# Reshaping a minibinder for a coelacanth L1 protein

The target is the L1 transposable element RRM domain-containing protein from Latimeria chalumnae.

Target sequence: RDIKNIKKKKKKNLSTAEDRISTAEDQIQQLESGMWDLGKTLEAVLTKVDNLENRSCRNNIRIVGFPENVEEGNPISFLSKKIPELLGLESGMDLNIERAHRTLAPCPAPGQHPRAFVVRFLKFQTKELVLCAARSKGTIKWNESSIHFFPDLSHKLQARQQRFAGVRRRLHDKGI

Starting minibinder: SLRREVRRLYREFLRELRRARSYEEAVEILRNYVEEKLAKVFDALNGDPELQRRIQRLMDEFVERGRDEVVLWEASQ

Co-folded model of the target and the binder:
């Protein structure tokens, strides 16, 4: 009689523990699903941001060669200081950098090529001045690193593509 | 010669461009040839301003022609 009561209580305690484990597993699964959905949303947002940057990149340049992390999380401050220094522009010249960031590619391993900076100037004329100064300077070095300045090719390609996209779409719609 | 080396890289670029699967990939292929490969050629000419000016002109031509090829590539998709 006492043995039957002990076995019944033990079986009930085991069933309660099993229920708590099952609830915890469901909660973990819900969190994992939520993390997955958040990750997919973040990826979509980052893709959309990248596409918008390509459409509005007329005032952009790309700067290649700066080692990773030399900007210490503040690329606008770093480049606002370094670009005039490297190009011999007037001391204290304000370039009005609206946006600056490393490309969205994964951070490279040590010793591999650093990611380019994408720099957007407020004024197109400032972007052209910087590119012109860079070409006149020739070799540009910062702490043993060769620094190169390039136009952001995406803007020129998109502008040209926009002119032809209307024609191409009309020809495609007619089956030509 | 410098022109021969740039032409070799341009032919490689055209070959890789045919394998592009999107406009973004095509632009990235062009960027890689200009910003990595040709930039290395420019750096190798450090100390020779005349040759650096020549490679810069060839790089500008590479960009202009490569840009046109990416547009034509997309139109053919």
């Amino acid at each position: 009689r006492d043995i039957k009561n002990i076995k019944k209580k033990k079986k009930k305690n085991l069933s309660t523990a099993e229920d708590r484990i099952s609830t915890a597993e469901d909660q973990i699964q819900q969190l994992e699903s939520g993390m997955w959905d958040l990750g997919k949303t973040l990826e979509a947002v980052l893709t959309k941001v990248d596409n918008l940057e390509n459409r509005s990149c007329r005032n952009n340049i790309r700067i290649v060669g700066f080692p990773e992390n030399v900007e210490e999380g503040n690329p606008i401050s770093f480049l606002s200081k370094k670009i005039p220094e490297l190009l011999g522009l007037e001391s204290g010249m304000d370039l009005n950098i609206e946006r600056a960031h490393r490309t969205l590619a994964p951070c490279p391993a040590p010793g591999q090529h650093p990611r380019a900076f994408v720099v957007r100037f407020l004024k197109f004329q400032t972007k052209e001045l910087v590119l012109c100064a860079a070409r006149s300077k020739g070799t540009i070095k910062w702490n043993e690193s060769s620094i190169h300045f390039f136009p952001d090719l995406s803007h020129k390609l998109q502008a040209r593509q926009q002119r032809f996209a209307g024609v191409r779409r009309r020809l495609h719609d007619k089956g030509i | 010669s410098l022109r021969r080396e740039v032409r070799r890289l341009y032919r490689e670029f055209l070959r890789e461009l045919r394998r592009a699967r999107s406009y973004e990939e095509a632009v990235e292929i062009l960027r890689n040839y200009v910003e990595e490969k040709l930039a290395k050629v420019f750096d190798a000419l450090n100390g020779d301003p005349e040759l650096q000016r020549r490679i810069q002109r060839l790089m500008d031509e590479f960009v202009e022609r490569g840009r046109d090829e990416v547009v034509l590539w997309e139109a053919s998709q």

All structures and binding outcomes here are computer predictions, not laboratory measurements.

1. Is R67V predicted to improve, impair or maintain binding? Result: likely improves. Arg67, on the binder's third helix, has no steady contact, whereas valine packs against the target's Lys156, Leu157 and Arg160. A small nonpolar group probably suits this positively charged stretch better than another positive charge. The pose also shifts: binder Tyr23 gains a hydrogen bond to Gln161, and binder Glu64 forms salt bridges with Lys156 and Arg160. In exchange, binder Phe42 leaves Gly138 and His148, and binder Gln52 loses its hydrogen bond to Thr139. This design becomes the incumbent, the best so far and the base for further substitutions.

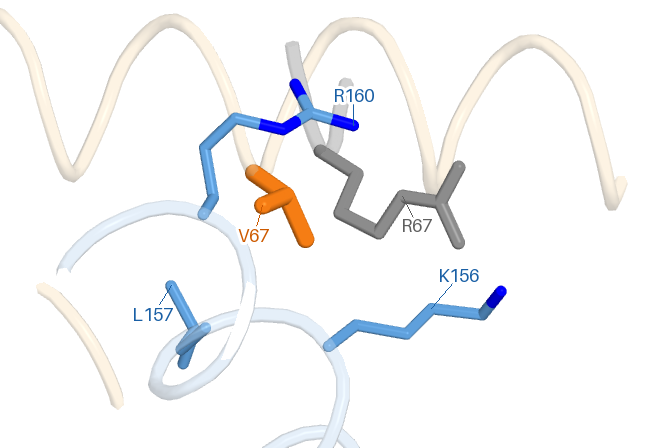
R67V beside target Lys156, Leu157 and Arg160, with the old side chain in gray, the new one in orange and target residues in blue. In every panel, a dashed line is a polar contact in that particular model; only those that persist from model to model count as bonds in the text.

2. With Q56F, would you expect a stronger or weaker binder? Result: much weaker, by prediction. Gln56, on the third helix, packs against the target's Arg135 and hydrogen-bonds to it. Phenylalanine is bulkier and cannot make that bond, and either difference could matter. The variant has no reliable placement on the target, and Gln56 stays.

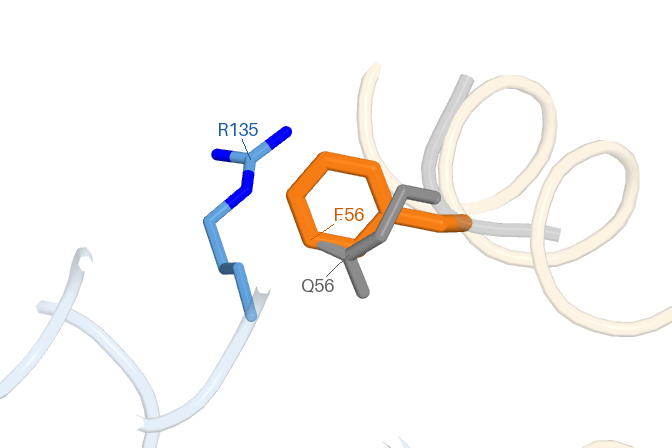
Q56F overlaid on the earlier pose, near target Arg135.

3. Would ordering E64Q give me a better binder than I have now? Result: no, a far worse one is predicted. The third helix's Glu64 pairs with the target's Lys156 and Arg160. Glutamine keeps almost the same shape but drops the charge, and the complex can no longer be modelled with confidence. That points to the negative charge as the useful feature, and Glu64 is kept.

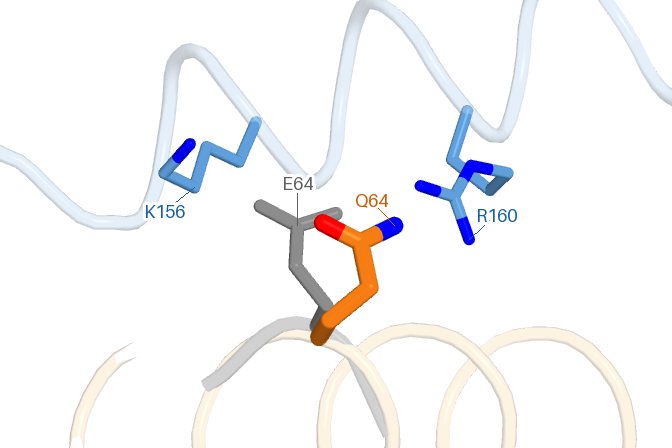
E64Q overlaid on the earlier pose, with target Lys156 and Arg160.

4. Where does V27Y/R31K/D68Y belong: stronger binder, weaker binder or no change? Result: a much weaker predicted binder. On the incumbent's second helix, Val27 rests on target Leu157. Nearby, Arg31 forms a salt bridge with Asp152, hydrogen-bonds to Ser154 and lies against the like-charged Arg62. On the third helix, Asp68 pairs with target Arg160. The variant finds no dependable pose and is dropped. Added bulk at 27, altered geometry at 31 and lost charge at 68 are all possible causes.

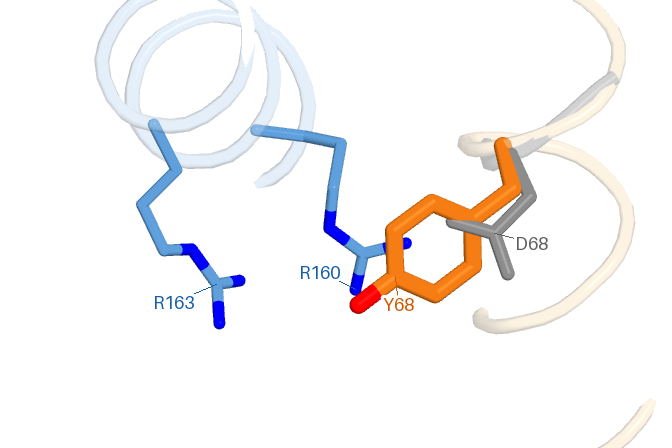
D68Y overlaid on the earlier pose, near target Arg160 and Arg163.

5. Is Y23I likely to harm binding? Result: yes, likely very harmful. Tyr23, on the second helix, both packs against the target's Gln161 and hydrogen-bonds to it. Isoleucine is shorter and has no hydroxyl, so it plausibly supplies neither the reach nor the polar partner. No trustworthy pose emerges, and the tyrosine remains.

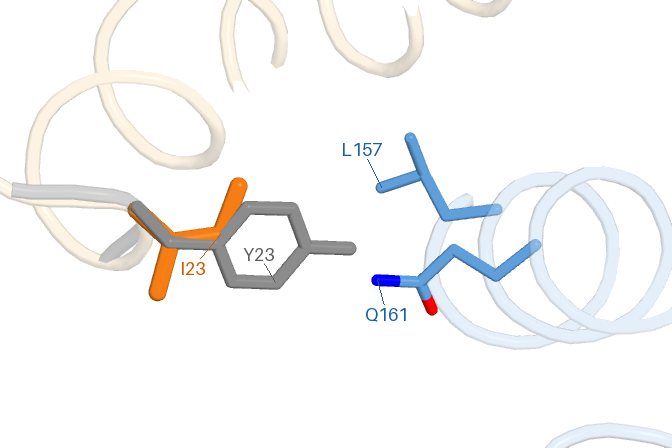
Y23I overlaid on the earlier pose, beside target Leu157 and Gln161.

6. Should we expect E74A to improve, impair or maintain binding? Result: likely impairs it severely. Glu74, near the end of the third helix, also hydrogen-bonds to the target's Gln161. Alanine's methyl group cannot do so, and the binder's placement becomes uncertain. Together with the previous design, this suggests that polar partners for Gln161 help secure this end of the interface. The incumbent stands.

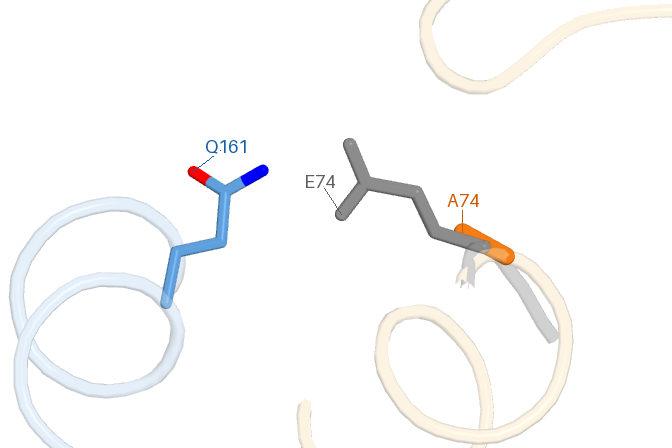
E74A overlaid on the earlier pose, next to target Gln161.

7. If D43H were made, would you call the binder stronger or weaker? Result: predicted to be weaker. Asp43, on the second helix, hydrogen-bonds to Ser146 and His148 on the target. Histidine keeps the bond to Ser146 but loses the one to His148. A compact carboxylate seems better shaped to bridge these residues than a ring, so Asp43 is retained.

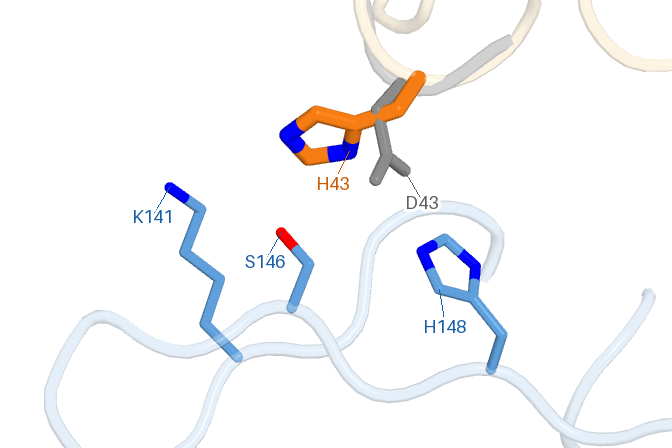
D43H with target Lys141, Ser146 and His148.

8. Would E36Y be a better binder to order than the incumbent? Result: yes, it is predicted to be better. Glu36, on the second helix, packs against His113 in a target loop, and tyrosine keeps the same partner. An aromatic ring may offer histidine a broader surface than a flexible acid does, although the contacts alone do not explain the gain. E36Y joins R67V in the new incumbent.

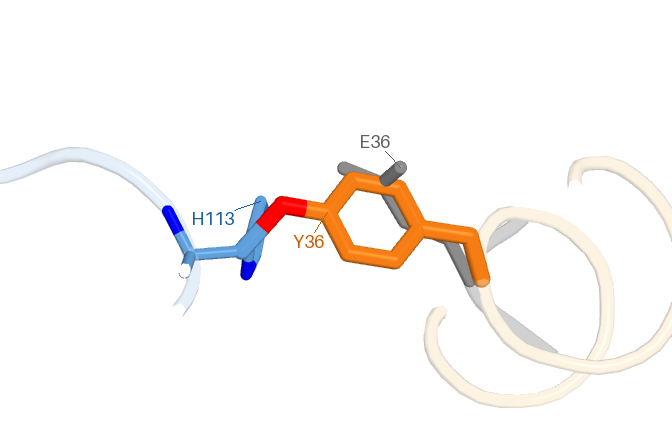
E36Y against target His113.

9. Which bin fits Y10F/N32Y/I55F: stronger binder, weaker binder or no change? Result: a stronger predicted binder. Position 10 on the first helix and position 55 on the third have no steady target contact before or after. On the second helix, Asn32 has none either, and Tyr32 only grazes target His113. Elsewhere, binder Phe42 regains its packing against Gly138. The benefit may be indirect, perhaps through the way the helices settle together, and no single substitution can claim it. All three enter the incumbent.

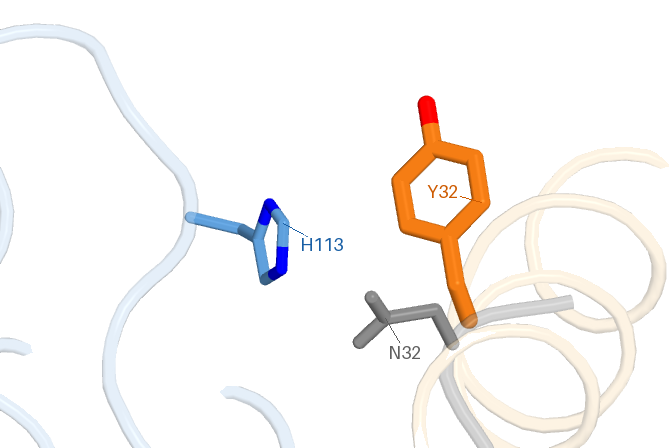
N32Y near target His113.

10. Is R31Y/Q56D/V67Y likely to be harmful to binding? Result: yes, a large loss is predicted. Tyr31 packs on the target's Arg62 and Leu153 but gives up arginine's bonds to Asp152 and Ser154. Asp56 adds a salt bridge to Arg135, against which Gln56 only packs in the incumbent. Tyr67 keeps valine's partners and reaches Leu153 too. Meanwhile, binder Leu30 loses Leu153 and binder Asn46 loses Thr139. The larger rings may disturb the fit, but the cause cannot be isolated. Despite its new contacts, the design is set aside.

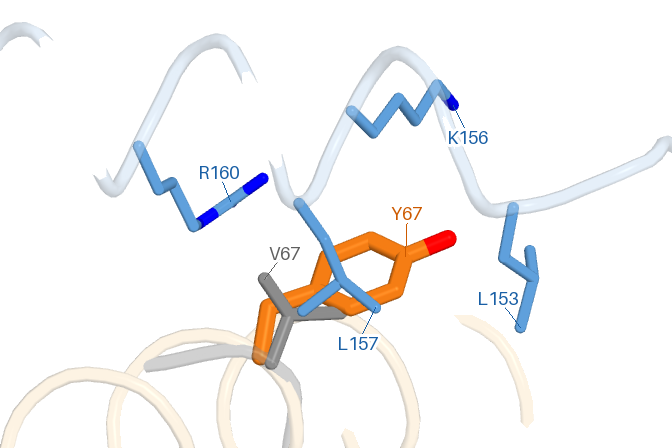
V67Y among target Leu153, Lys156, Leu157 and Arg160.

11. Does R31N improve, impair or maintain predicted binding? Result: likely maintains. Asparagine still packs against the target's Arg62 but loses the salt bridge to Asp152 and the hydrogen bond to Ser154. Binder Tyr23 also stops packing on Gln161. Removing the repulsion between binder Arg31 and target Arg62 may offset these losses. Arginine therefore looks dispensable, but with no clear gain the incumbent keeps it.

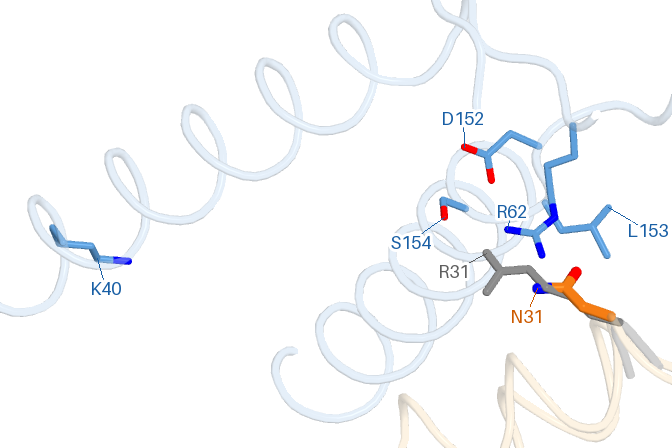
R31N with target Lys40, Arg62, Asp152, Leu153 and Ser154.

12. Would you expect A39P to make the binder stronger or weaker? Result: neither; predicted binding is comparable. Ala39, on the second helix, touches the target's His148, and proline touches Phe150 as well. However, binder Met59 loses its packing on Phe150, and binder Tyr23 its packing on Gln161. Proline often strains a helix, but here gains and losses appear to balance. Ala39 stays.

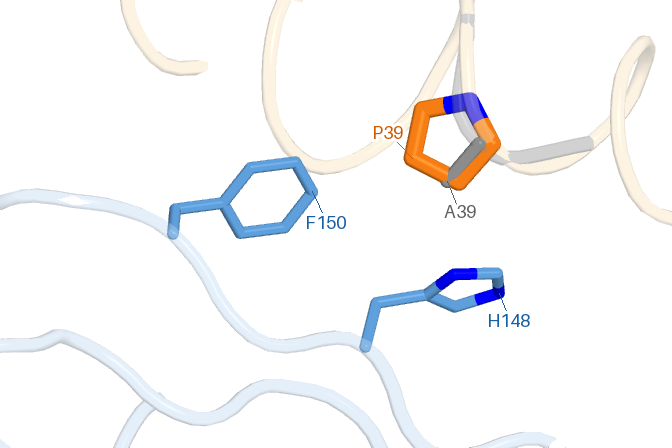
A39P beside target His148 and Phe150.

13. Would I get a better binder by ordering F42Q? Result: no, a worse one is expected. Phe42, on the second helix, packs against the target's Gly138. Glutamine turns instead to His148, packing and hydrogen-bonding there, while binder Asn46 loses Thr139 and binder Met59 loses Phe150. Glycine leaves backbone exposed, which a flat ring may cover better than a flexible amide. Phe42 is kept.

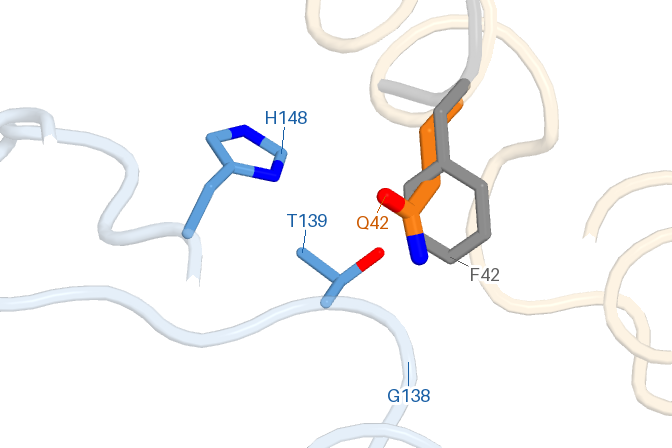
F42Q near target Gly138, Thr139 and His148.

14. How would you sort V67D: stronger binder, weaker binder or no change? Result: a far weaker binder in the prediction. Aspartate might seem a natural partner for the target's Lys156 and Arg160, yet it yields no convincing pose. Val67 packs against these residues and Leu157, so the site probably presents mostly hydrocarbon. With both arginine and aspartate faring worse than valine, it appears to prefer an uncharged group. Val67 remains.

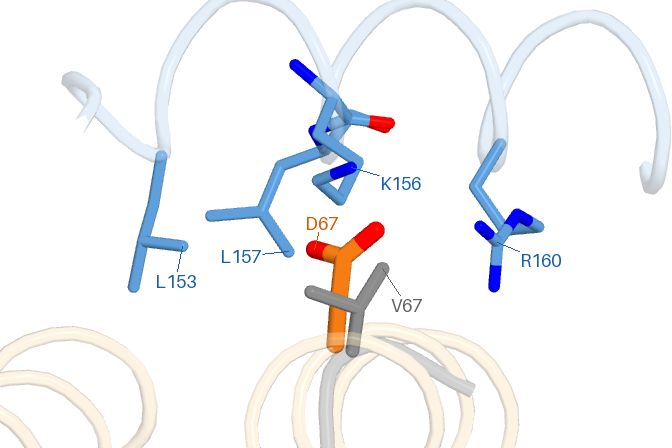
V67D overlaid on the earlier pose, among target Leu153, Lys156, Leu157 and Arg160.

15. Is V27Q/D60N/V63H likely to hurt binding? Result: yes, likely by a wide margin. Gln27 still packs on target Leu157, and His63, on the third helix, still packs on Lys156, but each replaces a nonpolar valine with a polar group. On that same helix, Asn60 only brushes target Arg135, where Asp60 makes a salt bridge. Binder Glu64 also loses its packing against Lys156. Lost charge pairing and a poorer hydrophobic fit could both contribute, but these substitutions are not tested separately. None is adopted.

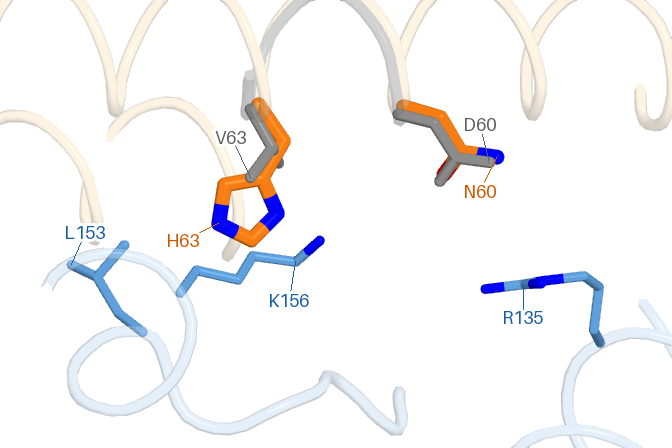
V63H and D60N with target Arg135, Leu153 and Lys156.

16. Would you expect M59L to improve, impair or maintain binding? Result: likely maintains. Met59, on the third helix, packs against the target's Phe150, which the shorter leucine scarcely reaches. Binder Asn46 loses its contacts with Thr139, and binder Glu28 comes close to the target's like-charged Glu43. These apparent costs barely register, suggesting some slack around Met59 and Asn46. The incumbent is unchanged.

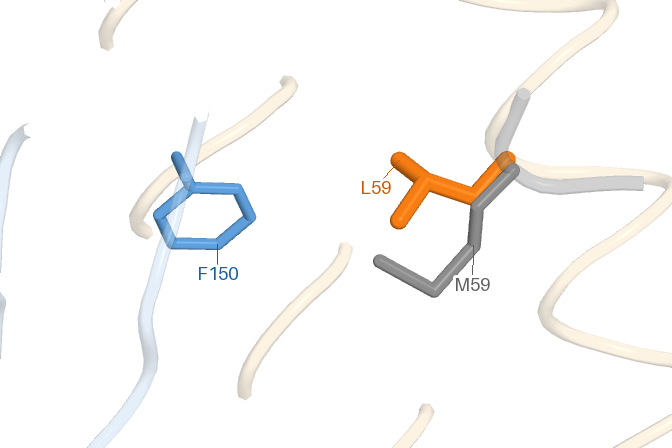
M59L next to target Phe150.

The best design overall is design 9, which carries Y10F/N32Y/E36Y/I55F/R67V. It has a confidently modelled interface and is predicted to bind far better than the starting minibinder.

Final sequence: SLRREVRRLFREFLRELRRARSYEEAVEILRYYVEYKLAKVFDALNGDPELQRRFQRLMDEFVERGVDEVVLWEASQ

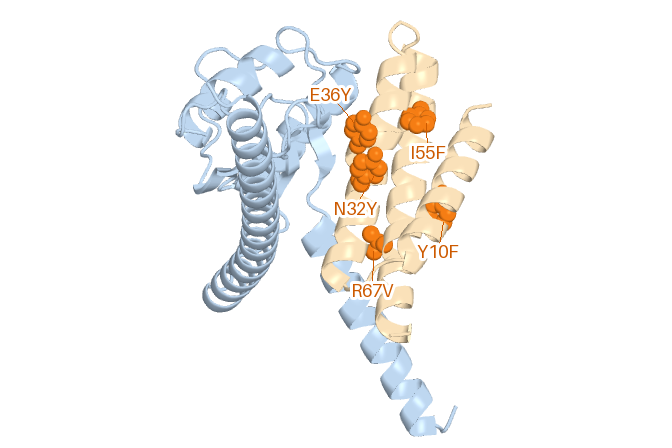
The final complex, with the target in pale blue, the binder in pale orange and side chains that differ from the start as orange spheres.

So what does this target want from a binder? Along the target helix running from Leu153 to Phe164, the predictions favor nonpolar packing flanked by acids and hydrogen-bonding groups. On the binder, that means valine at 67, a negative charge at 64 facing Lys156 and Arg160, and Tyr23 and Glu74 to engage Gln161. Binder Val27, Val63 and Asp68 fit the same pattern, as does Asp60 opposite Arg135, though these are changed only in combinations.

Across the target's strands and loops, the predictions favor binder Asp43 between Ser146 and His148, Phe42 over Gly138 and Tyr36 against His113. Binder Val34 and Glu35 also pack on Phe150, with Glu35 pairing with Arg62, but neither is varied. Phe10, Tyr32 and Phe55 are favored as a set, and there is room for asparagine at 31, proline at 39 or leucine at 59.

The predictions argue against either charge at binder position 67, neutralizing Glu64, removing the polar partners of target Gln161, and placing phenylalanine at 56, histidine at 43 or glutamine at 42. They also caution against chasing a new contact at the expense of the surrounding fit.